# Substitutions in a nanobody against a tail fiber assembly protein

The target is a tail fiber assembly protein, or possibly one domain of it.

Target sequence: MKWNGDMWVDDPDAQRAKLVADATQHKTDLLNLADYKISILQDAVTYNLATDEESSMLESWRKFRVLVNRINENDPQNIIWPESPE

Starting nanobody sequence: QVQLVESGGGLVRTGGSLRLSCAASGSSSGFLFTKWYRQAPGLQREWIATIYGEHHVEYASSVEGRFTGSRENEETVYLYLNNLEPEDTAVYYCEVRRYSSGVSYWGQGTQVTVSS

In silico complex, binder last:
Amino acid sequence: MKWNGDMWVDDPDAQRAKLVADATQHKTDLLNLADYKISILQDAVTYNLATDEESSMLESWRKFRVLVNRINENDPQNIIWPESPE
Amino acid sequence: QVQLVESGGGLVRTGGSLRLSCAASGSSSGFLFTKWYRQAPGLQREWIATIYGEHHVEYASSVEGRFTGSRENEETVYLYLNNLEPEDTAVYYCEVRRYSSGVSYWGQGTQVTVSS
Repeated sequence: MKWNGDMWVDDPDAQRAKLVADATQHKTDLLNLADYKISILQDAVTYNLATDEESSMLESWRKFRVLVNRINENDPQNIIWPESPE
Repeated sequence: QVQLVESGGGLVRTGGSLRLSCAASGSSSGFLFTKWYRQAPGLQREWIATIYGEHHVEYASSVEGRFTGSRENEETVYLYLNNLEPEDTAVYYCEVRRYSSGVSYWGQGTQVTVSS
């Protein structure tokens, strides 16, 4: 809400800023989750301890991270969030 | 459509402990992230922990080592508050975020008061 000199009205700039902030936080949370999952799976692969399922999941999380990183949080109303591997 | 209820707050003495809970009802599937915040009188809301699914929790430095977050199930998370100090006095809020939409939901808060 902002004062336009006469009355309180909806503030489209503030509403947009909130949507951008929310999308930015969600993108950050998804990237943090992906980084965590990838780090564990990569260690298993690096030391030849990974199961076939773990190797496949590593690939899925890495693709997911690429897609999340490409999300444009500055256009929040057009975001389609990629599906989580899990 | 999602309703959150925080509970477990109360009055405790310095050095005491509490367990807070955040219970979600309604369409509970699809939540990956539960965050805890607190707001002391006259201060801005402070992030204190993020619970990422089953076993991964990040903490703010102000509470690390004293607070422990855990997930009981898809609907309920806990925040264990240990070695409480008067500076921990605040209303504690949880936020959940739906994975597919990024939409946040908030509870009404639970008061924690730590007396010296």

The site is largely helical. Target Leu30, Leu33, Tyr36, Trp61 and Phe64 offer nonpolar surface near the polar His26, Asp29 and Asn32, and a loop contributes Trp81 through Ser84. The nanobody meets it with all three binding loops, CDR1, CDR2 and CDR3. Numbering is sequential along each chain. All structures and changes in binding here come from computation, not measurement.

1. Predicted binding, given Tyr52Glu/Arg98Leu, drops. Binder Tyr52 in CDR2 lies against target Asp29, Asn32 and Leu33 and hydrogen bonds to Asn32, while Arg98 in CDR3 only grazes target His26. The variant cannot be placed reliably. A glutamate near Asp29 may be repelled, but neither substitution is tested alone.

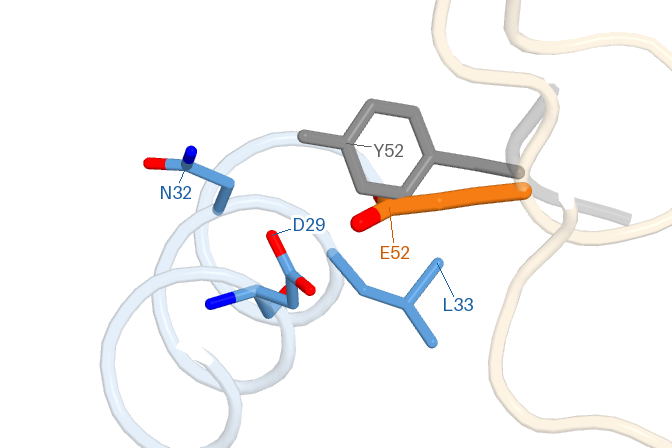
Tyr52Glu is overlaid on the earlier pose, with the old side chain gray, the new one orange, and target Asp29, Asn32 and Leu33 blue. Dashes in these pictures mark polar contacts in a single prediction; the text counts only contacts that most of the models share.

2. Per the model, His56Ile/Gly102Tyr probably lowers affinity. Beforehand, binder His56 in CDR2 rests on target Tyr36, and Gly102 in CDR3 brushes target His26 and Trp81. Losing one ring contact or crowding in a new ring could be responsible, but the variant's pose is too uncertain to tell.

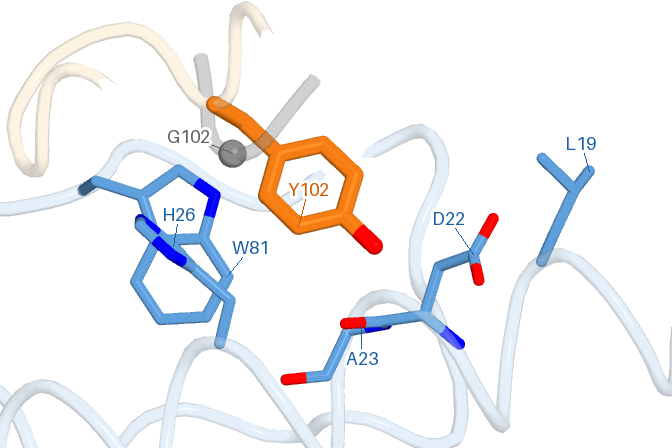
Gly102Tyr is shown with target Asp22, His26 and Trp81.

3. The Glu54Ser variant, modelled with the target, is seemingly a weaker binder. Binder Glu54 in CDR2 has no consistent target contact, and the variant has no dependable pose, so contacts do not explain the loss.

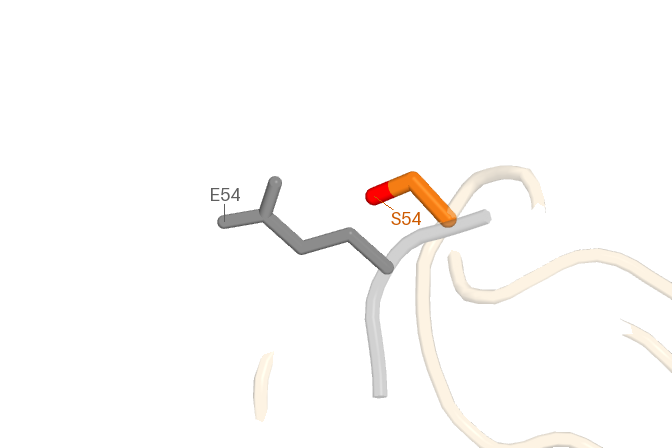
Glu54Ser is overlaid on the earlier pose, with no target residue near enough to draw.

4. With Phe33Met, predicted binding stays about level. In CDR1, binder Phe33 covers target His26, Asp29, Leu30 and Leu33, whereas methionine keeps only Asp29. Neighboring binder Leu32 picks up target Leu33, which may compensate. The starting design remains the best design so far.

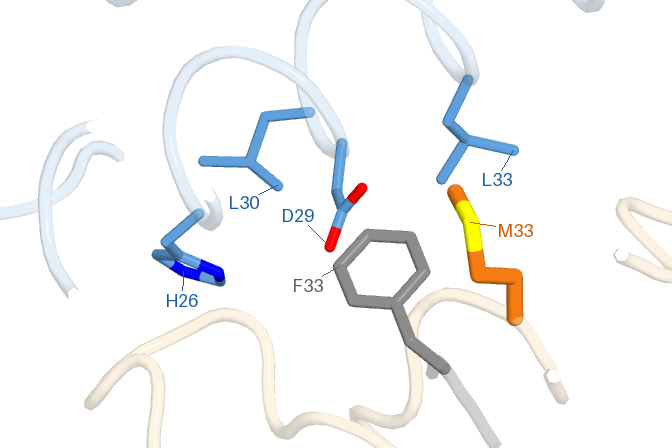
Phe33Met is shown with target His26, Asp29, Leu30 and Leu33.

5. The model suggests that Phe33Arg/Val103Gly lowers affinity. Binder Val103 in CDR3 has no steady target contact, and no reliable pose emerges for the variant. Arginine may suit the target leucines beside binder Phe33 poorly, or glycine may loosen CDR3.

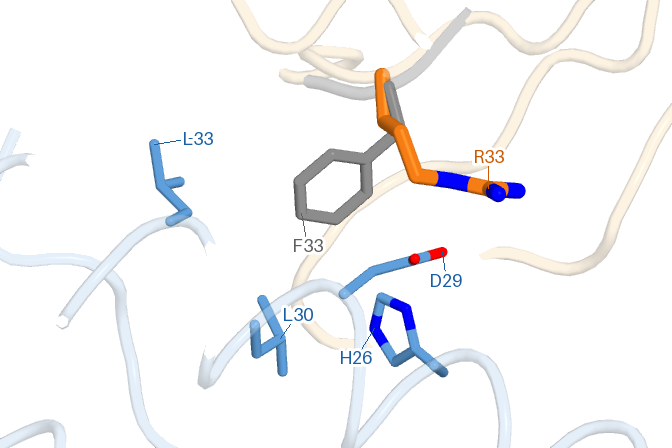
Phe33Arg is overlaid on the earlier pose near target His26, Asp29, Leu30 and Leu33.

6. The modelled Gly53Asn/Ser100Asn variant is seemingly a stronger binder. Binder position 53, previously without a steady contact, now brushes target Leu33, Tyr36 and Lys37. Position 100 extends its light contact from target Trp81 through Ser84. Binder Arg98 gains a backbone hydrogen bond to target His26, while binder Tyr99 gains target Leu33 but loses Phe64, Pro82 and Glu83. Longer polar side chains may fill out the interface edges, though neither can be credited alone. Both are carried forward.

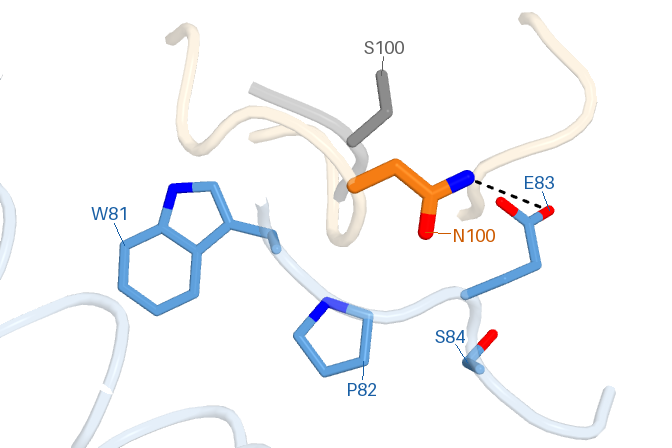
Ser100Asn is shown with target Trp81, Pro82, Glu83 and Ser84.

7. Predicted binding rises with Gly102Thr. Where glycine only skims target His26 and Trp81, threonine packs against both and against Asp22. Binder Arg97 gains a hydrogen bond to target His26, and binder Leu32 takes over target Leu30 as binder Phe33 withdraws to Asp29 alone. A small branched side chain plausibly fills space that glycine leaves empty, where the tyrosine of step 2 may be too large. Thr102 is kept.

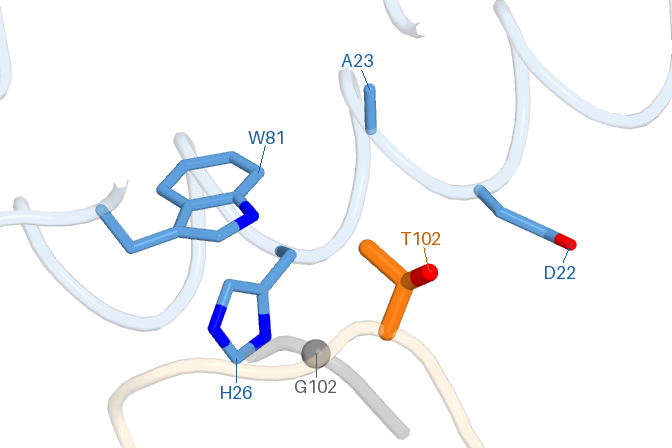
Gly102Thr is shown with target Asp22, Ala23, His26 and Trp81.

8. Per the model, Phe33Leu/Ser101Gly probably reduces affinity. The new leucine retains the contact with target Asp29, and glycine exchanges light contacts with target His26 and Trp81 for a backbone hydrogen bond to His26. The cost may lie elsewhere: binder Arg97 loses its hydrogen bond to His26 and salt bridge to Asp29, and binder Leu32 leaves target Leu30.

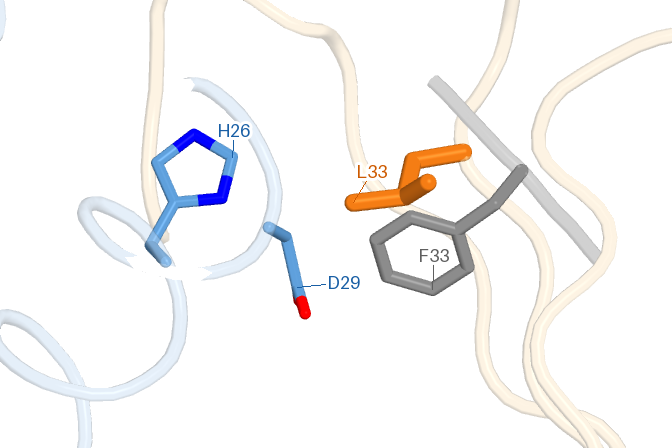
Phe33Leu is shown with target His26 and Asp29.

9. In the modelled complex, Arg97Tyr/Asn100Ser appears to bind more weakly. Binder Tyr97 still rests on target His26 but lacks arginine's hydrogen bond there and its salt bridge to Asp29. Ser100 trades light contacts for a hydrogen bond to target Glu83. The pose shifts, restoring binder Phe33 contacts but parting binder Tyr52 from target Leu33 and binder His56 from target Tyr36. Either the lost charge or the rearrangement could matter.

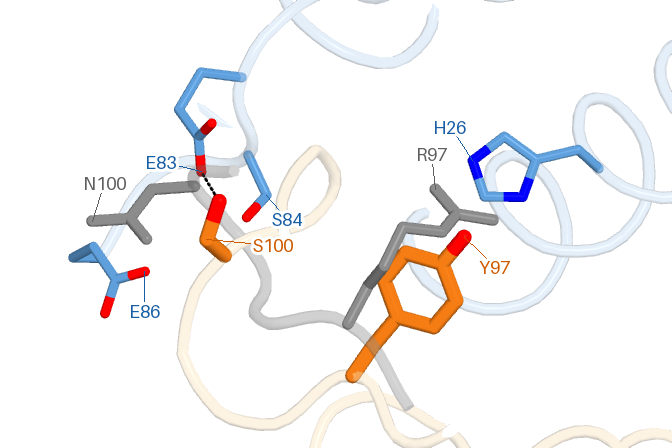
Arg97Tyr/Asn100Ser is shown near target His26, Glu83, Ser84 and Glu86, with the old binder overlaid on the new pose.

10. Given His56Tyr/Asn100Thr, predicted binding rises. Binder Tyr56 spans target Leu33 as well as Tyr36, and Thr100 packs against target Trp81 and Glu83 where asparagine makes only glancing contacts. Binder Tyr99 also regains target Leu30 and Phe64. The larger ring and the threonine methyl group may both improve packing. The pair joins the best design so far.

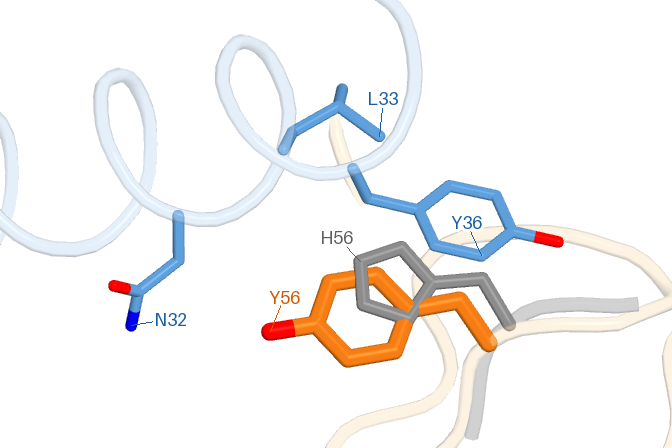
His56Tyr is shown with target Asn32, Leu33 and Tyr36.

11. According to the model, Tyr56Trp probably leaves affinity about the same. Tryptophan keeps target Leu33 and Tyr36 and adds Asn32, but binder Leu32 and Tyr52 both lose target Leu33. The bigger ring seems mainly to redistribute contacts, and Tyr56 stays.

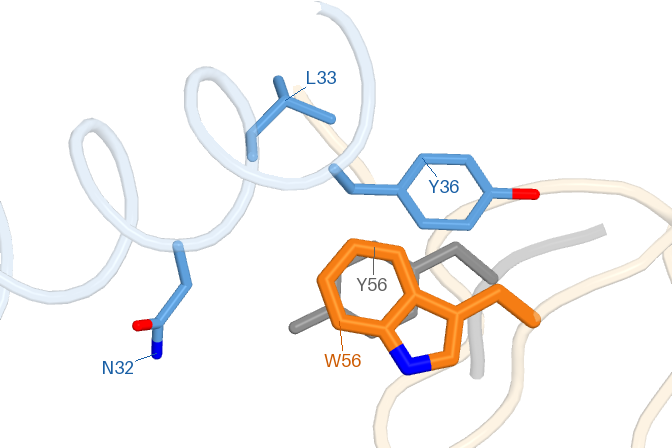
Tyr56Trp is shown with target Asn32, Leu33 and Tyr36.

12. The Tyr99Lys variant, as modelled, is seemingly a weaker binder. Lysine preserves the backbone hydrogen bond to target His26 and the packing against Leu30 and Leu33, but loses Phe64 and Ser84. A slender, charged chain probably fills this largely nonpolar patch less well than an aromatic ring.

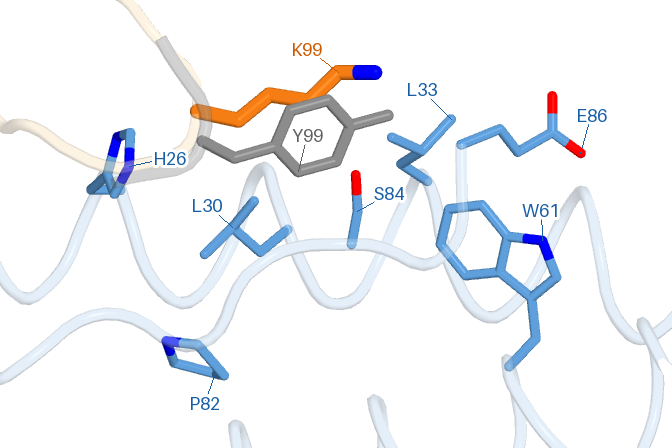
Tyr99Lys is shown with target His26, Leu30, Leu33, Trp61 and Ser84.

13. With Tyr52His/Tyr99Asn, predicted binding drops sharply. Binder Asn99 keeps the backbone hydrogen bond to target His26 but gives up Leu30, Leu33, Phe64 and Ser84. Binder His52 holds target Leu33 but loses Asp29, which now lies near the like charge of binder Glu58. Stripping more packing from position 99 than lysine does fits the larger loss, although His52 may share the responsibility.

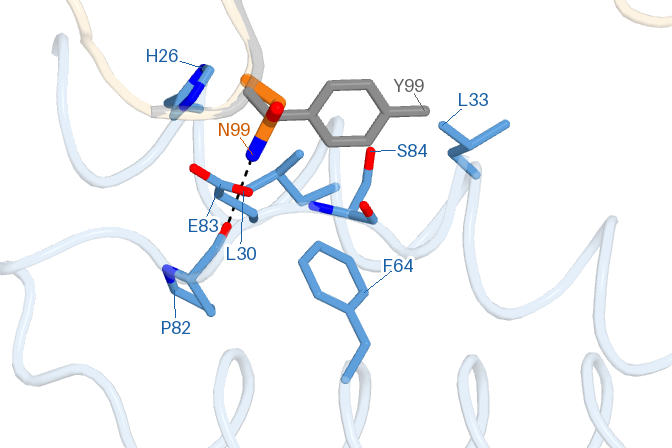
Tyr99Asn is shown with target His26, Leu30, Leu33, Phe64 and Ser84.

14. Per the model, Glu58Lys probably boosts affinity. Either side chain at this CDR2 position only grazes target Asn32. Binder Tyr52 gains a hydrogen bond to target Asp29 and packing against Asn32, while binder Arg97 loses its salt bridge and, like Arg98, its hydrogen bond to target His26. Direct contacts explain little, but reversing a negative charge may favor the approach to acidic Asp29. Lys58 is carried forward.

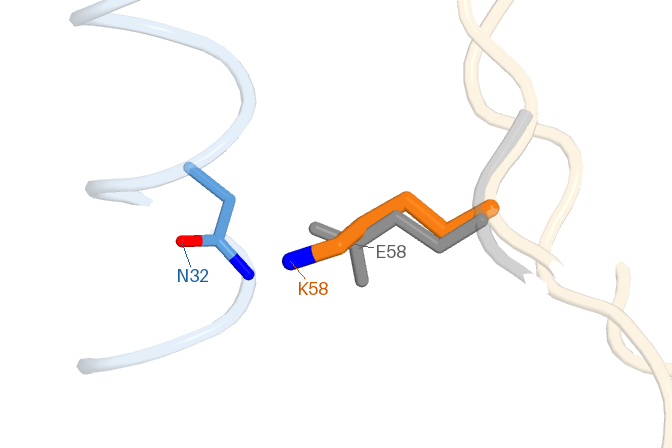
Glu58Lys is shown with target Asn32.

15. Modelled with the target, Tyr56His/Ser101Gly appears to bind more weakly. Histidine keeps target Leu33 and Tyr36 and swaps packing against Asn32 for a hydrogen bond to its backbone. Binder Gly101 again bonds to target His26 through its own backbone. The added bonds may fail to offset a smaller ring or a more flexible loop, and the two effects cannot be separated.

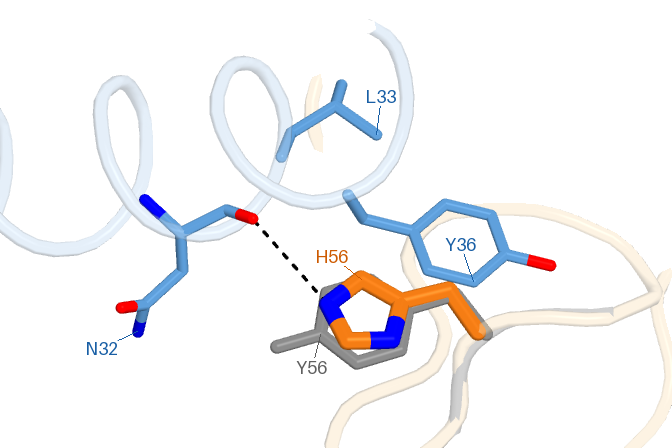
Tyr56His is shown with target Asn32, Leu33 and Tyr36.

16. Predicted binding, given Leu32Lys, falls steeply. Binder Leu32 sits against target Asp29, Leu30 and Leu33, whereas lysine makes no lasting contact. Binder Tyr99 also loses target Phe64, and new contacts by binder Phe31 and Phe33 do not make up the difference. Burying a charge against the target leucines is probably too costly, even with Asp29 nearby.

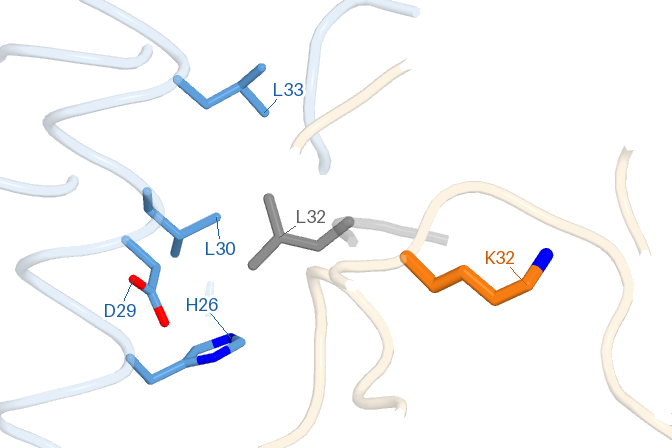
Leu32Lys is shown with target His26, Asp29, Leu30 and Leu33.

The best design overall comes from step 14 and carries Gly53Asn/His56Tyr/Glu58Lys/Ser100Thr/Gly102Thr. It is predicted to bind far better than the starting design, and its interface is modelled with confidence.

Final sequence: QVQLVESGGGLVRTGGSLRLSCAASGSSSGFLFTKWYRQAPGLQREWIATIYNEHYVKYASSVEGRFTGSRENEETVYLYLNNLEPEDTAVYYCEVRRYTSTVSYWGQGTQVTVSS

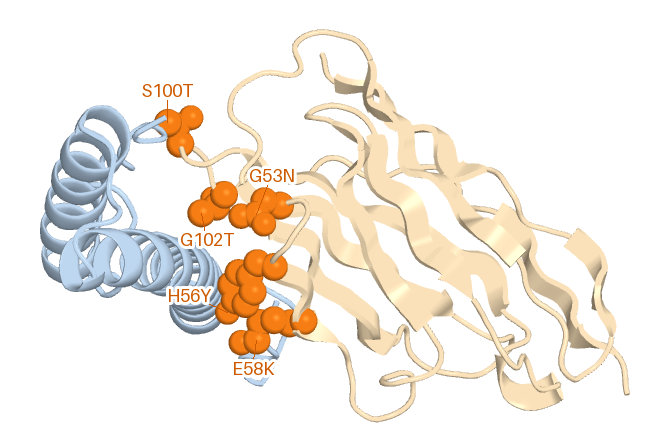
The final complex shows the target in pale blue, the binder in pale orange, and side chains that differ from the start as orange spheres.

The predictions favor a binder that covers the nonpolar patch around target Leu30 and Leu33. Binder Leu32 supplies an aliphatic side chain, Tyr99 an aromatic ring reaching target Trp61 and Phe64, and position 56 a large ring, tyrosine or tryptophan, against target Tyr36. Compact threonines suit binder positions 100 and 102 beside the target loop, with the clearer evidence at 102.

Around target Asp29, the favored design offers a salt bridge from binder Lys35, a hydrogen bond from Tyr52, and lysine in place of glutamate at 58. The predictions disfavor lysine at binder positions 32 and 99 and, for unclear reasons, serine at 54. Glycine at 101 and replacements of Tyr52 or Arg97 also look unfavorable, though they appear only alongside other substitutions.